The target is an archaeal DUF424 domain-containing protein: MYLKIHKKQGEAVVAACDRELLGKTLSEGEMEFEVLEKFYGGDLADISRLPAVICEATIANLIGNKVVEKAVEGGFVEKDKIIEIAGVKHAQVIVI

The starting binder is a nanobody, numbered sequentially rather than by an antibody scheme: EVQLVESGGGLVQAGGSLRLSCVASGIKARSNPGAWYRQPPGNERDWVATIILWLPQYADSVKGRFTVSRDNAKNTLYLQMNSLEPEDTATYYCWDIQEFIWGQGTLVTVSS

The predicted pose of the binder on its target:
């Protein structure tokens, strides 16, 4: 997965996406979602790190079936809080 | 260059309502995540609400009273605040999560 941690003034926003999604635009009908490189384009990291980085975050913004399913396995995301666009899962975890 | 401009703040009596707007410029109209935060006088900035596409999430302190929404055609994020209490007094900021940018804030004062 690509993983970027944005820190400003006590906020920690984790942006994670599946490796294949970076820089892509997902489209479904009138809906478009851009997987922005400046937001998600951090380090290429092992998906096993995802639970730990979510625990440290104020917000975790996750795009991709692999990263979202990993967050569900860890108990961070309820299945009814997952949005799909173009077959790709998107979820956001609000920790505080 | 991306800019966010909040408006709609003001003075309101307890039990009243206000609707805040946040207009984004310099970005493509898209269904990206938006958020509202607030900073009470002399305190840290607190999360209020977030919206992903059509799915809103709220802080417990505002659930059932505040509603976040987005008009993607106008690139505008809204916060409808009902049943306002003096504890809701704060400067309200909109946040574009993906652009990682704050607005200038709009002051809301709730008097008893």
């Amino acid at each position: 997965m690509y993983l970027k941690i944005h820190k400003k003034q006590g906020e920690a926003v984790v942006a994670a996406c599946d490796r294949e999604l970076l820089g892509k635009t997902l489209s479904e009908g009138e809906m478009e979602f851009e997987v922005l490189e400046k937001f998600y384009g951090g380090d290429l990291a092992d998906i096993s790190r995802l639970p730990a980085v979510i625990c440290e975050a104020t917000i975790a913004n996750l795009i991709g079936n692999k990263v979202v399913e990993k967050a569900v396995e860890g108990g961070f995301v309820e299945k009814d809080k997952i949005i799909e666009i173009a077959g790709v899962k998107h979820a956001q975890v609000i920790v505080i | 260059e991306v800019q966010l401009v909040e408006s709609g703040g003001g003075l309101v009596q307890a039990g009243g309502s206000l609707r805040l707007s946040c207009v984004a410029s310099g970005i493509k109209a898209r269904s990206n995540p938006g958020a509202w935060y607030r900073q009470p006088p002399g305190n840290e900035r607190d999360w209020v609400a977030t919206i992903i596409l059509w799915l809103p999430q709220y802080a417990d302190s505002v659930k059932g009273r505040f509603t976040v929404s987005r008009d993607n055609a106008k690139n505008t994020l809204y916060l409808q605040m009902n049943s306002l209490e003096p504890e809701d007094t704060a400067t309200y900021y909109c946040w574009d999560i993906q652009e990682f940018i704050w607005g200038q804030g709009t002051l809301v004062t709730v008097s008893s």

All structures and outcomes here are computed predictions, not laboratory measurements.

Binder S31 in CDR1 makes a backbone-to-backbone hydrogen bond with target E32, and F100 in CDR3 rests against target H6, K8 and V13. What do S31D and F100G do together?

Result: The variant is expected to be a weaker binder, so the starting design remains the baseline. It cannot be placed reliably on the target. Glycine removes the aromatic ring, and aspartate may repel target E32; either could be responsible.

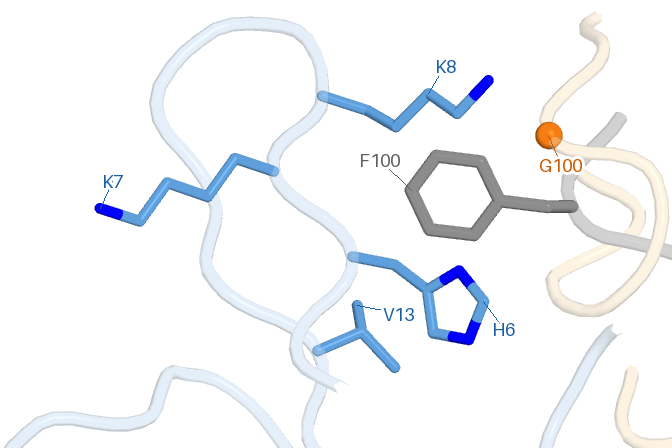
F100G beside target H6, K7, K8 and V13, with the old side chain gray, the new one orange and target residues blue. Only one of the repeated predictions is pictured each time, with dashes for its possible hydrogen bonds; only those that persist from model to model count as bonds in the text.

In CDR2, binder I52 touches target I83, H90 and Q92, while L53 touches target M31 and I83. How does a variant with I52F and L53I compare?

Result: It is predicted to bind more tightly and becomes the baseline. F52 lies against target H90, A91 and Q92, and I53 meets target F33, I83, I85 and H90. Several CDR3 contacts also shift. The pair probably fits these largely nonpolar strands better, though neither substitution can be credited alone.

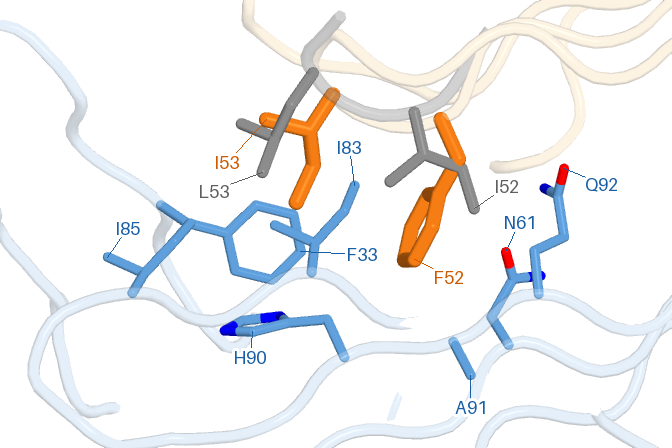
I52F and L53I with target F33, I83, I85, H90, A91 and Q92.

Binder Q98 in CDR3 contacts F39, on a target helix. What is the effect of Q98F?

Result: Predicted binding is about the same, and the baseline keeps Q98. The ring reaches target F33 and L36 as well as F39, so wider contact does not necessarily bring a gain.

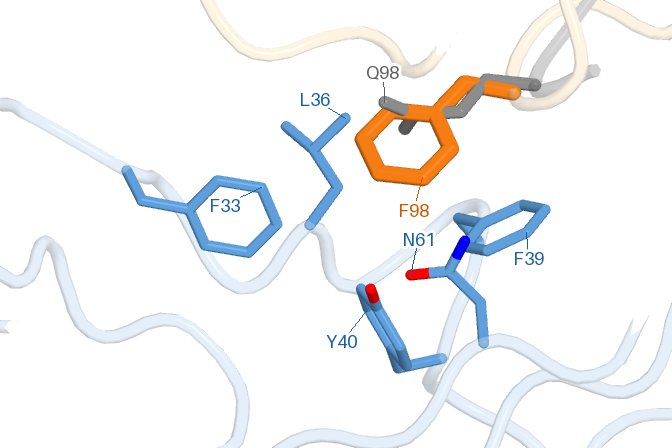
Q98F with target F33, L36 and F39.

Binder W95 in CDR3 covers target E11, V13, T58 and I59. What happens with W95F?

Result: The substitution is expected to make little difference, and W95 stays. F95 has no consistent contact, but binder Y37 gains a hydrogen bond to target E11 and binder I97 reaches target F39. These gains may offset the loss of the larger ring.

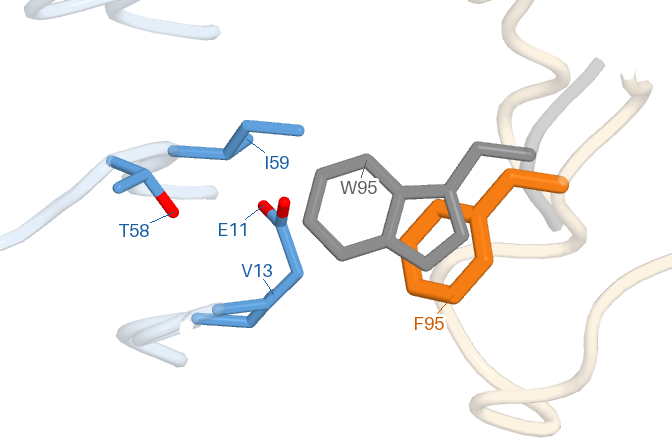
W95F with target E11, V13, T58 and I59.

Binder L55 in CDR2 leans on target K81 and I83, and I97 in CDR3 on target V13 and I59. How do L55N and I97L fare?

Result: Together they are expected to hurt, and neither is kept. The binding arrangement is uncertain. Polar asparagine may be a poor partner for target I83, or leucine's different branching may fit less well at position 97.

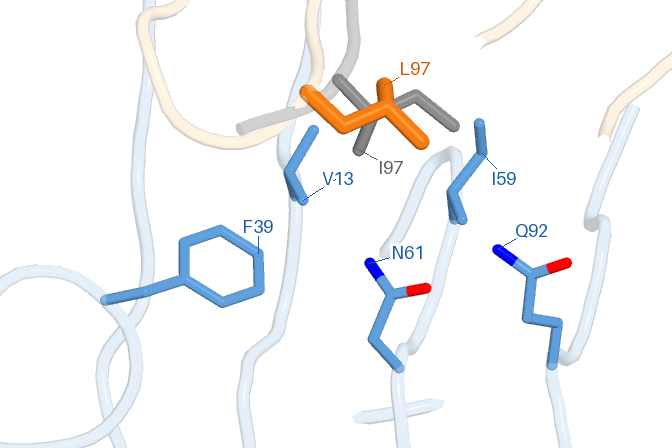
I97L with target V13, F39 and I59.

Binder F52 contacts target H90, A91 and Q92, and binder Q98 contacts target F39. What follows from F52P with Q98T?

Result: The variant is predicted to bind far more weakly, and the baseline stands. No dependable pose emerges. Proline removes the aromatic surface and may distort the CDR2 backbone, although threonine could share the blame.

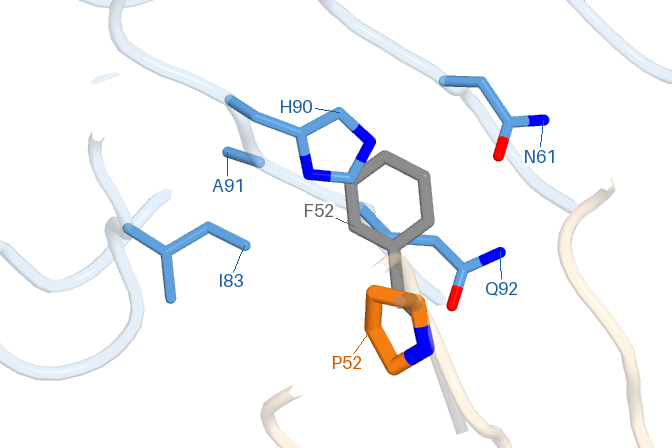
F52P with target H90, A91 and Q92.

Binder L55 touches target K81 and I83. Also in CDR2, Q57 touches target K81 and hydrogen-bonds to the backbone of target Q92. What do L55M and Q57K do?

Result: This variant is expected to be a weaker binder and is set aside. M55 keeps leucine's partners, while K57 keeps the hydrogen bond but trades target K81 for I94. Elsewhere, contacts with target F33 appear, but CDR3 loses some with target V13, T58 and I59. Repulsion between the lysines may shift the binder, though methionine's part cannot be separated.

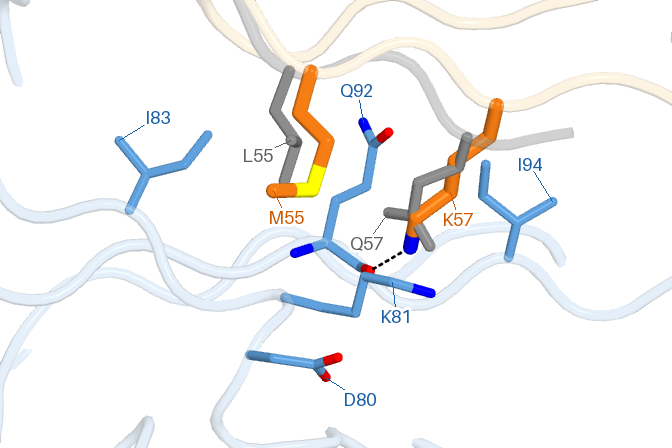
L55M and Q57K with target K81, I83, Q92 and I94.

Binder I53 sits among target F33, I83, I85 and H90. How does I53Q compare with the baseline?

Result: The substitution is expected to hurt, so I53 stays. The variant has no trustworthy pose, but a likely cost is placing a polar amide among mostly hydrophobic neighbors that cannot replace its hydrogen bonds to water.

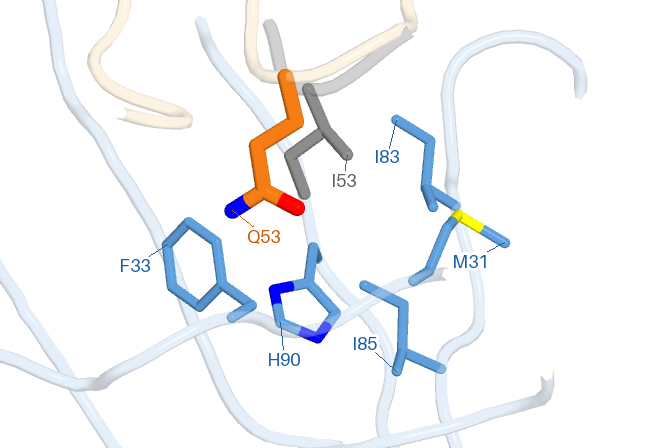
I53Q laid onto the earlier design's pose, with target F33, I83, I85 and H90.

Binder F52 lies on target H90, A91 and Q92, while binder F100 meets target H6, K7, K8, E11 and V13. What comes of F52V with F100H?

Result: The variant is expected to be a much weaker binder and is dropped. Its contacts cannot be assigned with confidence. Valine is smaller than phenylalanine and histidine more polar, so packing may suffer at both sites.

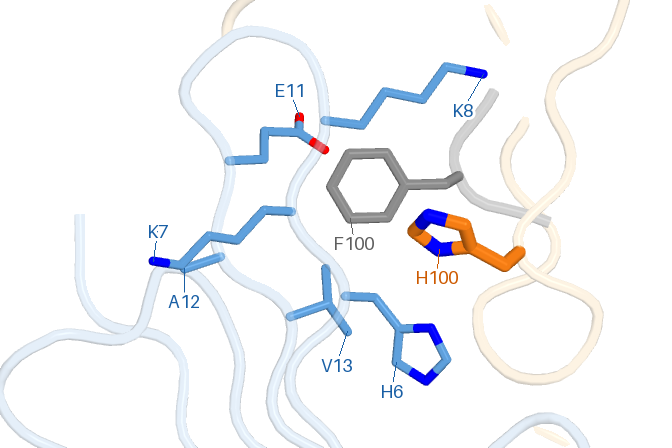
F100H with target H6, K7, K8, E11 and V13.

Between them, binder F52 and I53 cover target F33, I83, I85, H90, A91 and Q92. What is the effect of F52H and I53R?

Result: The variant is predicted to bind more weakly, leaving the baseline unchanged. Its position on the target is unclear. Burying arginine's charge in this patch is probably costly, in keeping with I53Q, and histidine may add to the penalty.

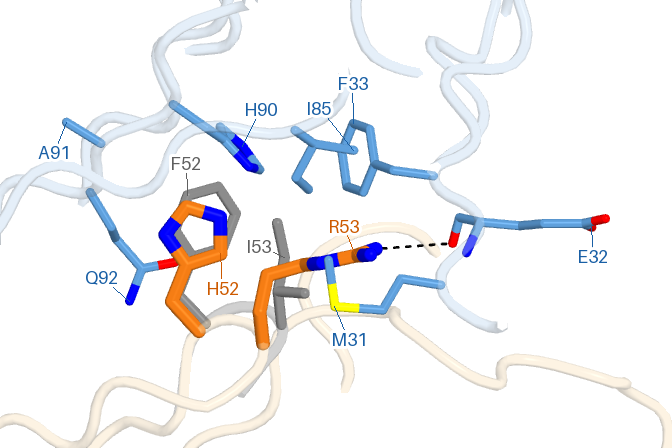
F52H and I53R with target F33, I85, H90, A91 and Q92.

Binder Q98 rests against target F39. How does Q98E, which adds a negative charge at nearly the same size, fare?

Result: It is expected to help and enters the baseline. E98 still touches target F39, while binder T50 gains a hydrogen bond to target Q92 and loses contact with target I94. Attraction to nearby target K38 is conceivable, but E98 shows no salt bridge, and its own contacts do not explain the gain.

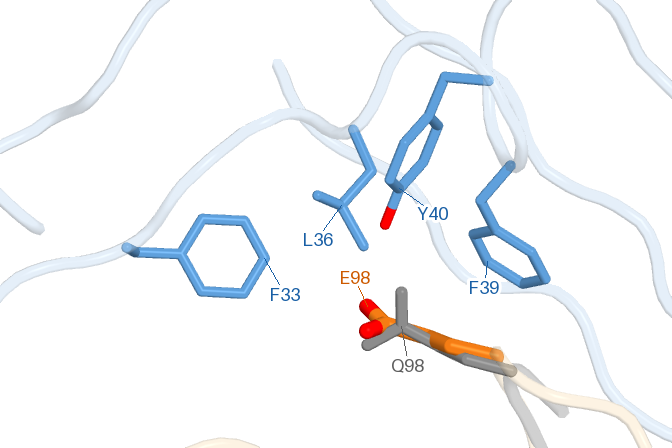
Q98E with target F33, L36, F39 and Y40.

Binder E99 in CDR3 forms a salt bridge with target K38. What does E99L do?

Result: The variant is predicted to bind more weakly, and E99 is retained. Leucine finds no lasting partner. Binder T50 and E98 pick up target I94 and L36 respectively, while binder I97 loses target V13. The missing charge pair is the likeliest cause.

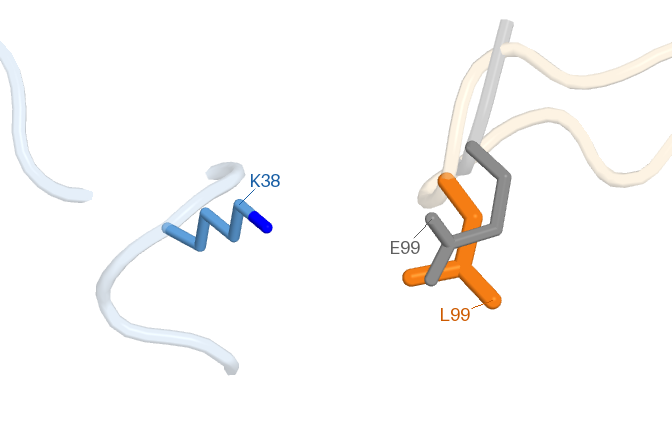
E99L with target K38.

Binder W54 in CDR2 lies over target M31, I83 and I85, and binder I97 touches target V13 and I59. How do W54E and I97M affect the design?

Result: They are expected to hurt greatly and are not carried forward. E54 only grazes target M31 and I83, whereas M97 keeps isoleucine's partners. This points to the exchange of a ring for a charge on a hydrophobic patch, though methionine may contribute. New contacts from binder S31 and T50 do not make up the difference.

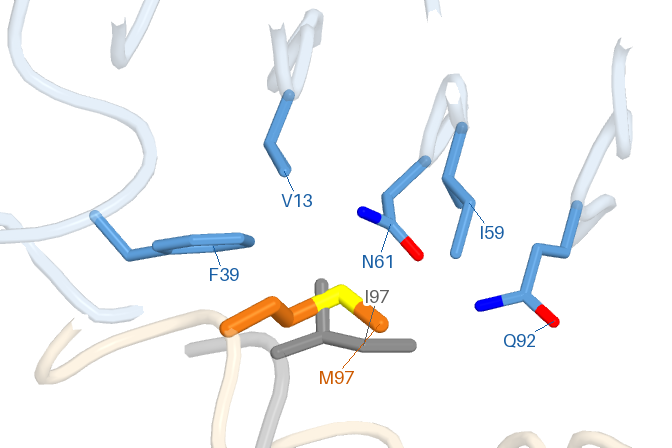
I97M with target V13, F39 and I59.

Binder E98 touches target F39. What happens with E98W?

Result: The variant is predicted to bind far more weakly, so E98 stays. Tryptophan spreads across target F33, L36 and F39, but binder T50 loses its hydrogen bond to target Q92. Since phenylalanine is tolerated in place of glutamine, the cost may combine the lost charge with tryptophan's greater bulk.

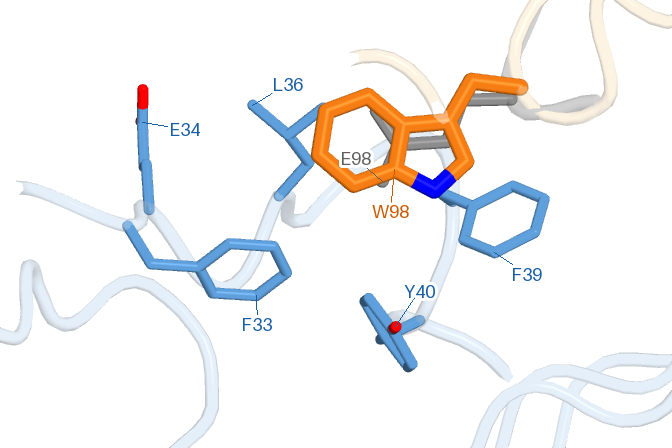
E98W with target F33, L36 and F39.

Binder N32 and P33 in CDR1 make no consistent contact with the target. What do N32Y and P33S do?

Result: The variant is expected to be a stronger binder and becomes the baseline. Y32 contacts target M31, F33 and L36 and hydrogen-bonds to the backbone of target E34, while S33 hydrogen-bonds to target N61. Binder I53 also reaches target M31, and binder F100 target K7. Drawing CDR1 into the interface probably accounts for the gain, with each substitution's share unknown.

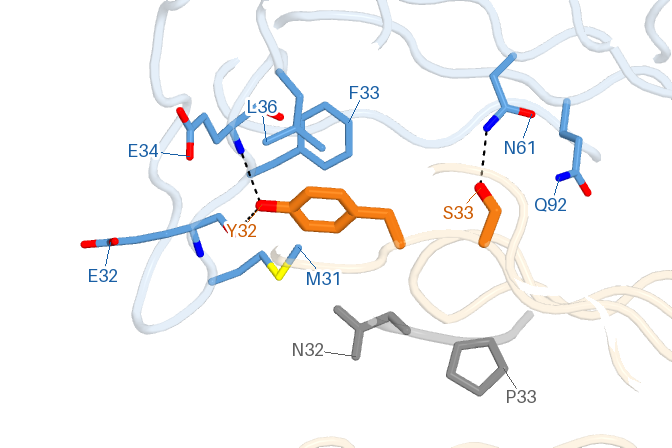
N32Y and P33S, the old binder laid onto the new pose, with target M31, F33, E34, L36 and N61.

Binder Y32 engages target M31, F33, L36 and the E34 backbone, and binder E98 now touches target L36 and F39. How does Y32N with E98D compare?

Result: This variant is expected to be a far weaker binder, and the baseline holds. N32 touches only target F33, and D98 just brushes target F39 and N61. The contacts newly gained by binder I53 and F100 disappear. Both replacements may be too short to fill their sites.

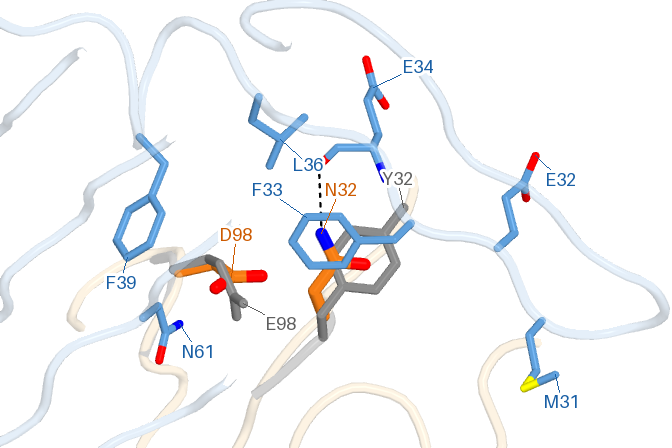
Y32N and E98D with target M31, F33, E34, L36, F39 and N61.

Binder R30 in CDR1 lightly contacts target E32 and L36, while binder Y32 meets target M31, F33, L36 and the E34 backbone. What follows from R30L and Y32D?

Result: The pair is expected to hurt and is discarded. L30 has no stable partner, D32 retains only target F33, and binder I53 loses target M31. Losing the tyrosine ring may matter, as may making the loop more negative near target E32 and E34.

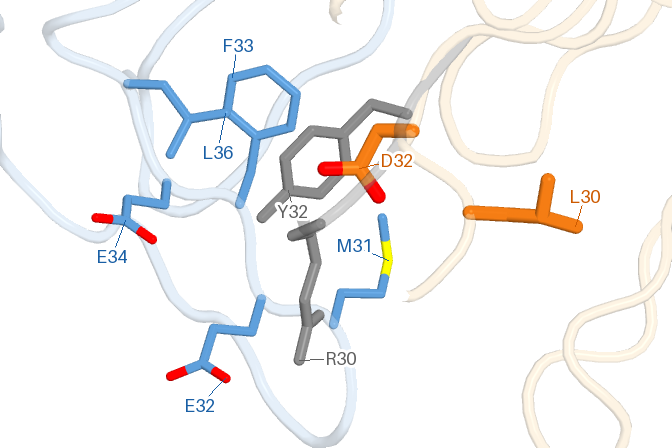
R30L and Y32D with target M31, E32, F33, E34 and L36.

Binder W54 covers target M31, I83 and I85. What is the effect of W54Y?

Result: The variant is predicted to bind more tightly, and the substitution is kept. Y54 touches target M31 and I83 but not I85, and binder I53 loses target M31. A smaller ring may sit more comfortably, but the contacts alone do not explain the improvement.

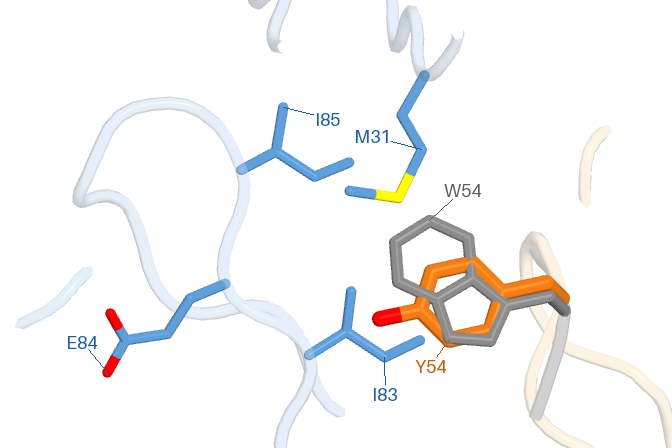
W54Y with target M31, I83, E84 and I85.

The best design overall carries N32Y, P33S, I52F, L53I, W54Y and Q98E, has a confidently modelled interface, and is predicted to bind far more tightly than the start: EVQLVESGGGLVQAGGSLRLSCVASGIKARSYSGAWYRQPPGNERDWVATIFIYLPQYADSVKGRFTVSRDNAKNTLYLQMNSLEPEDTATYYCWDIEEFIWGQGTLVTVSS

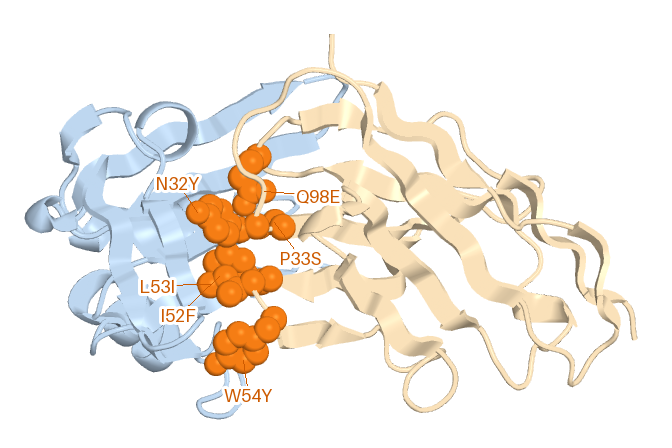
The whole final complex, with the target pale blue, the binder pale orange and side chains that differ from the start as orange spheres.

Against this target, the predictions favor a hydrophobic CDR2 over the strands bearing target M31, F33, I83 and H90: phenylalanine at binder position 52, isoleucine at 53, tyrosine over tryptophan at 54, and leucine at 55. In CDR1 they favor Y32 with S33, which together supply a ring against target F33 and hydrogen bonds to the target's E34 backbone and N61.

In CDR3 they favor glutamates at 98 and 99, the latter paired with target K38. Binder W95, I97 and F100 cover the surface around target V13, with phenylalanine tolerated at 95. Binder T50 and Q57 add hydrogen bonds to target Q92, and binder R30 forms a salt bridge with target E32 in the final model.

Single substitutions argue against glutamine at 53, tryptophan at 98 and leucine at 99. Paired ones suggest, less directly, avoiding the loss of rings at 32, 52, 54 and 100, or charges on the hydrophobic face of CDR2. Suitable size and chemistry appear to matter more to predicted binding than simply touching more of the target.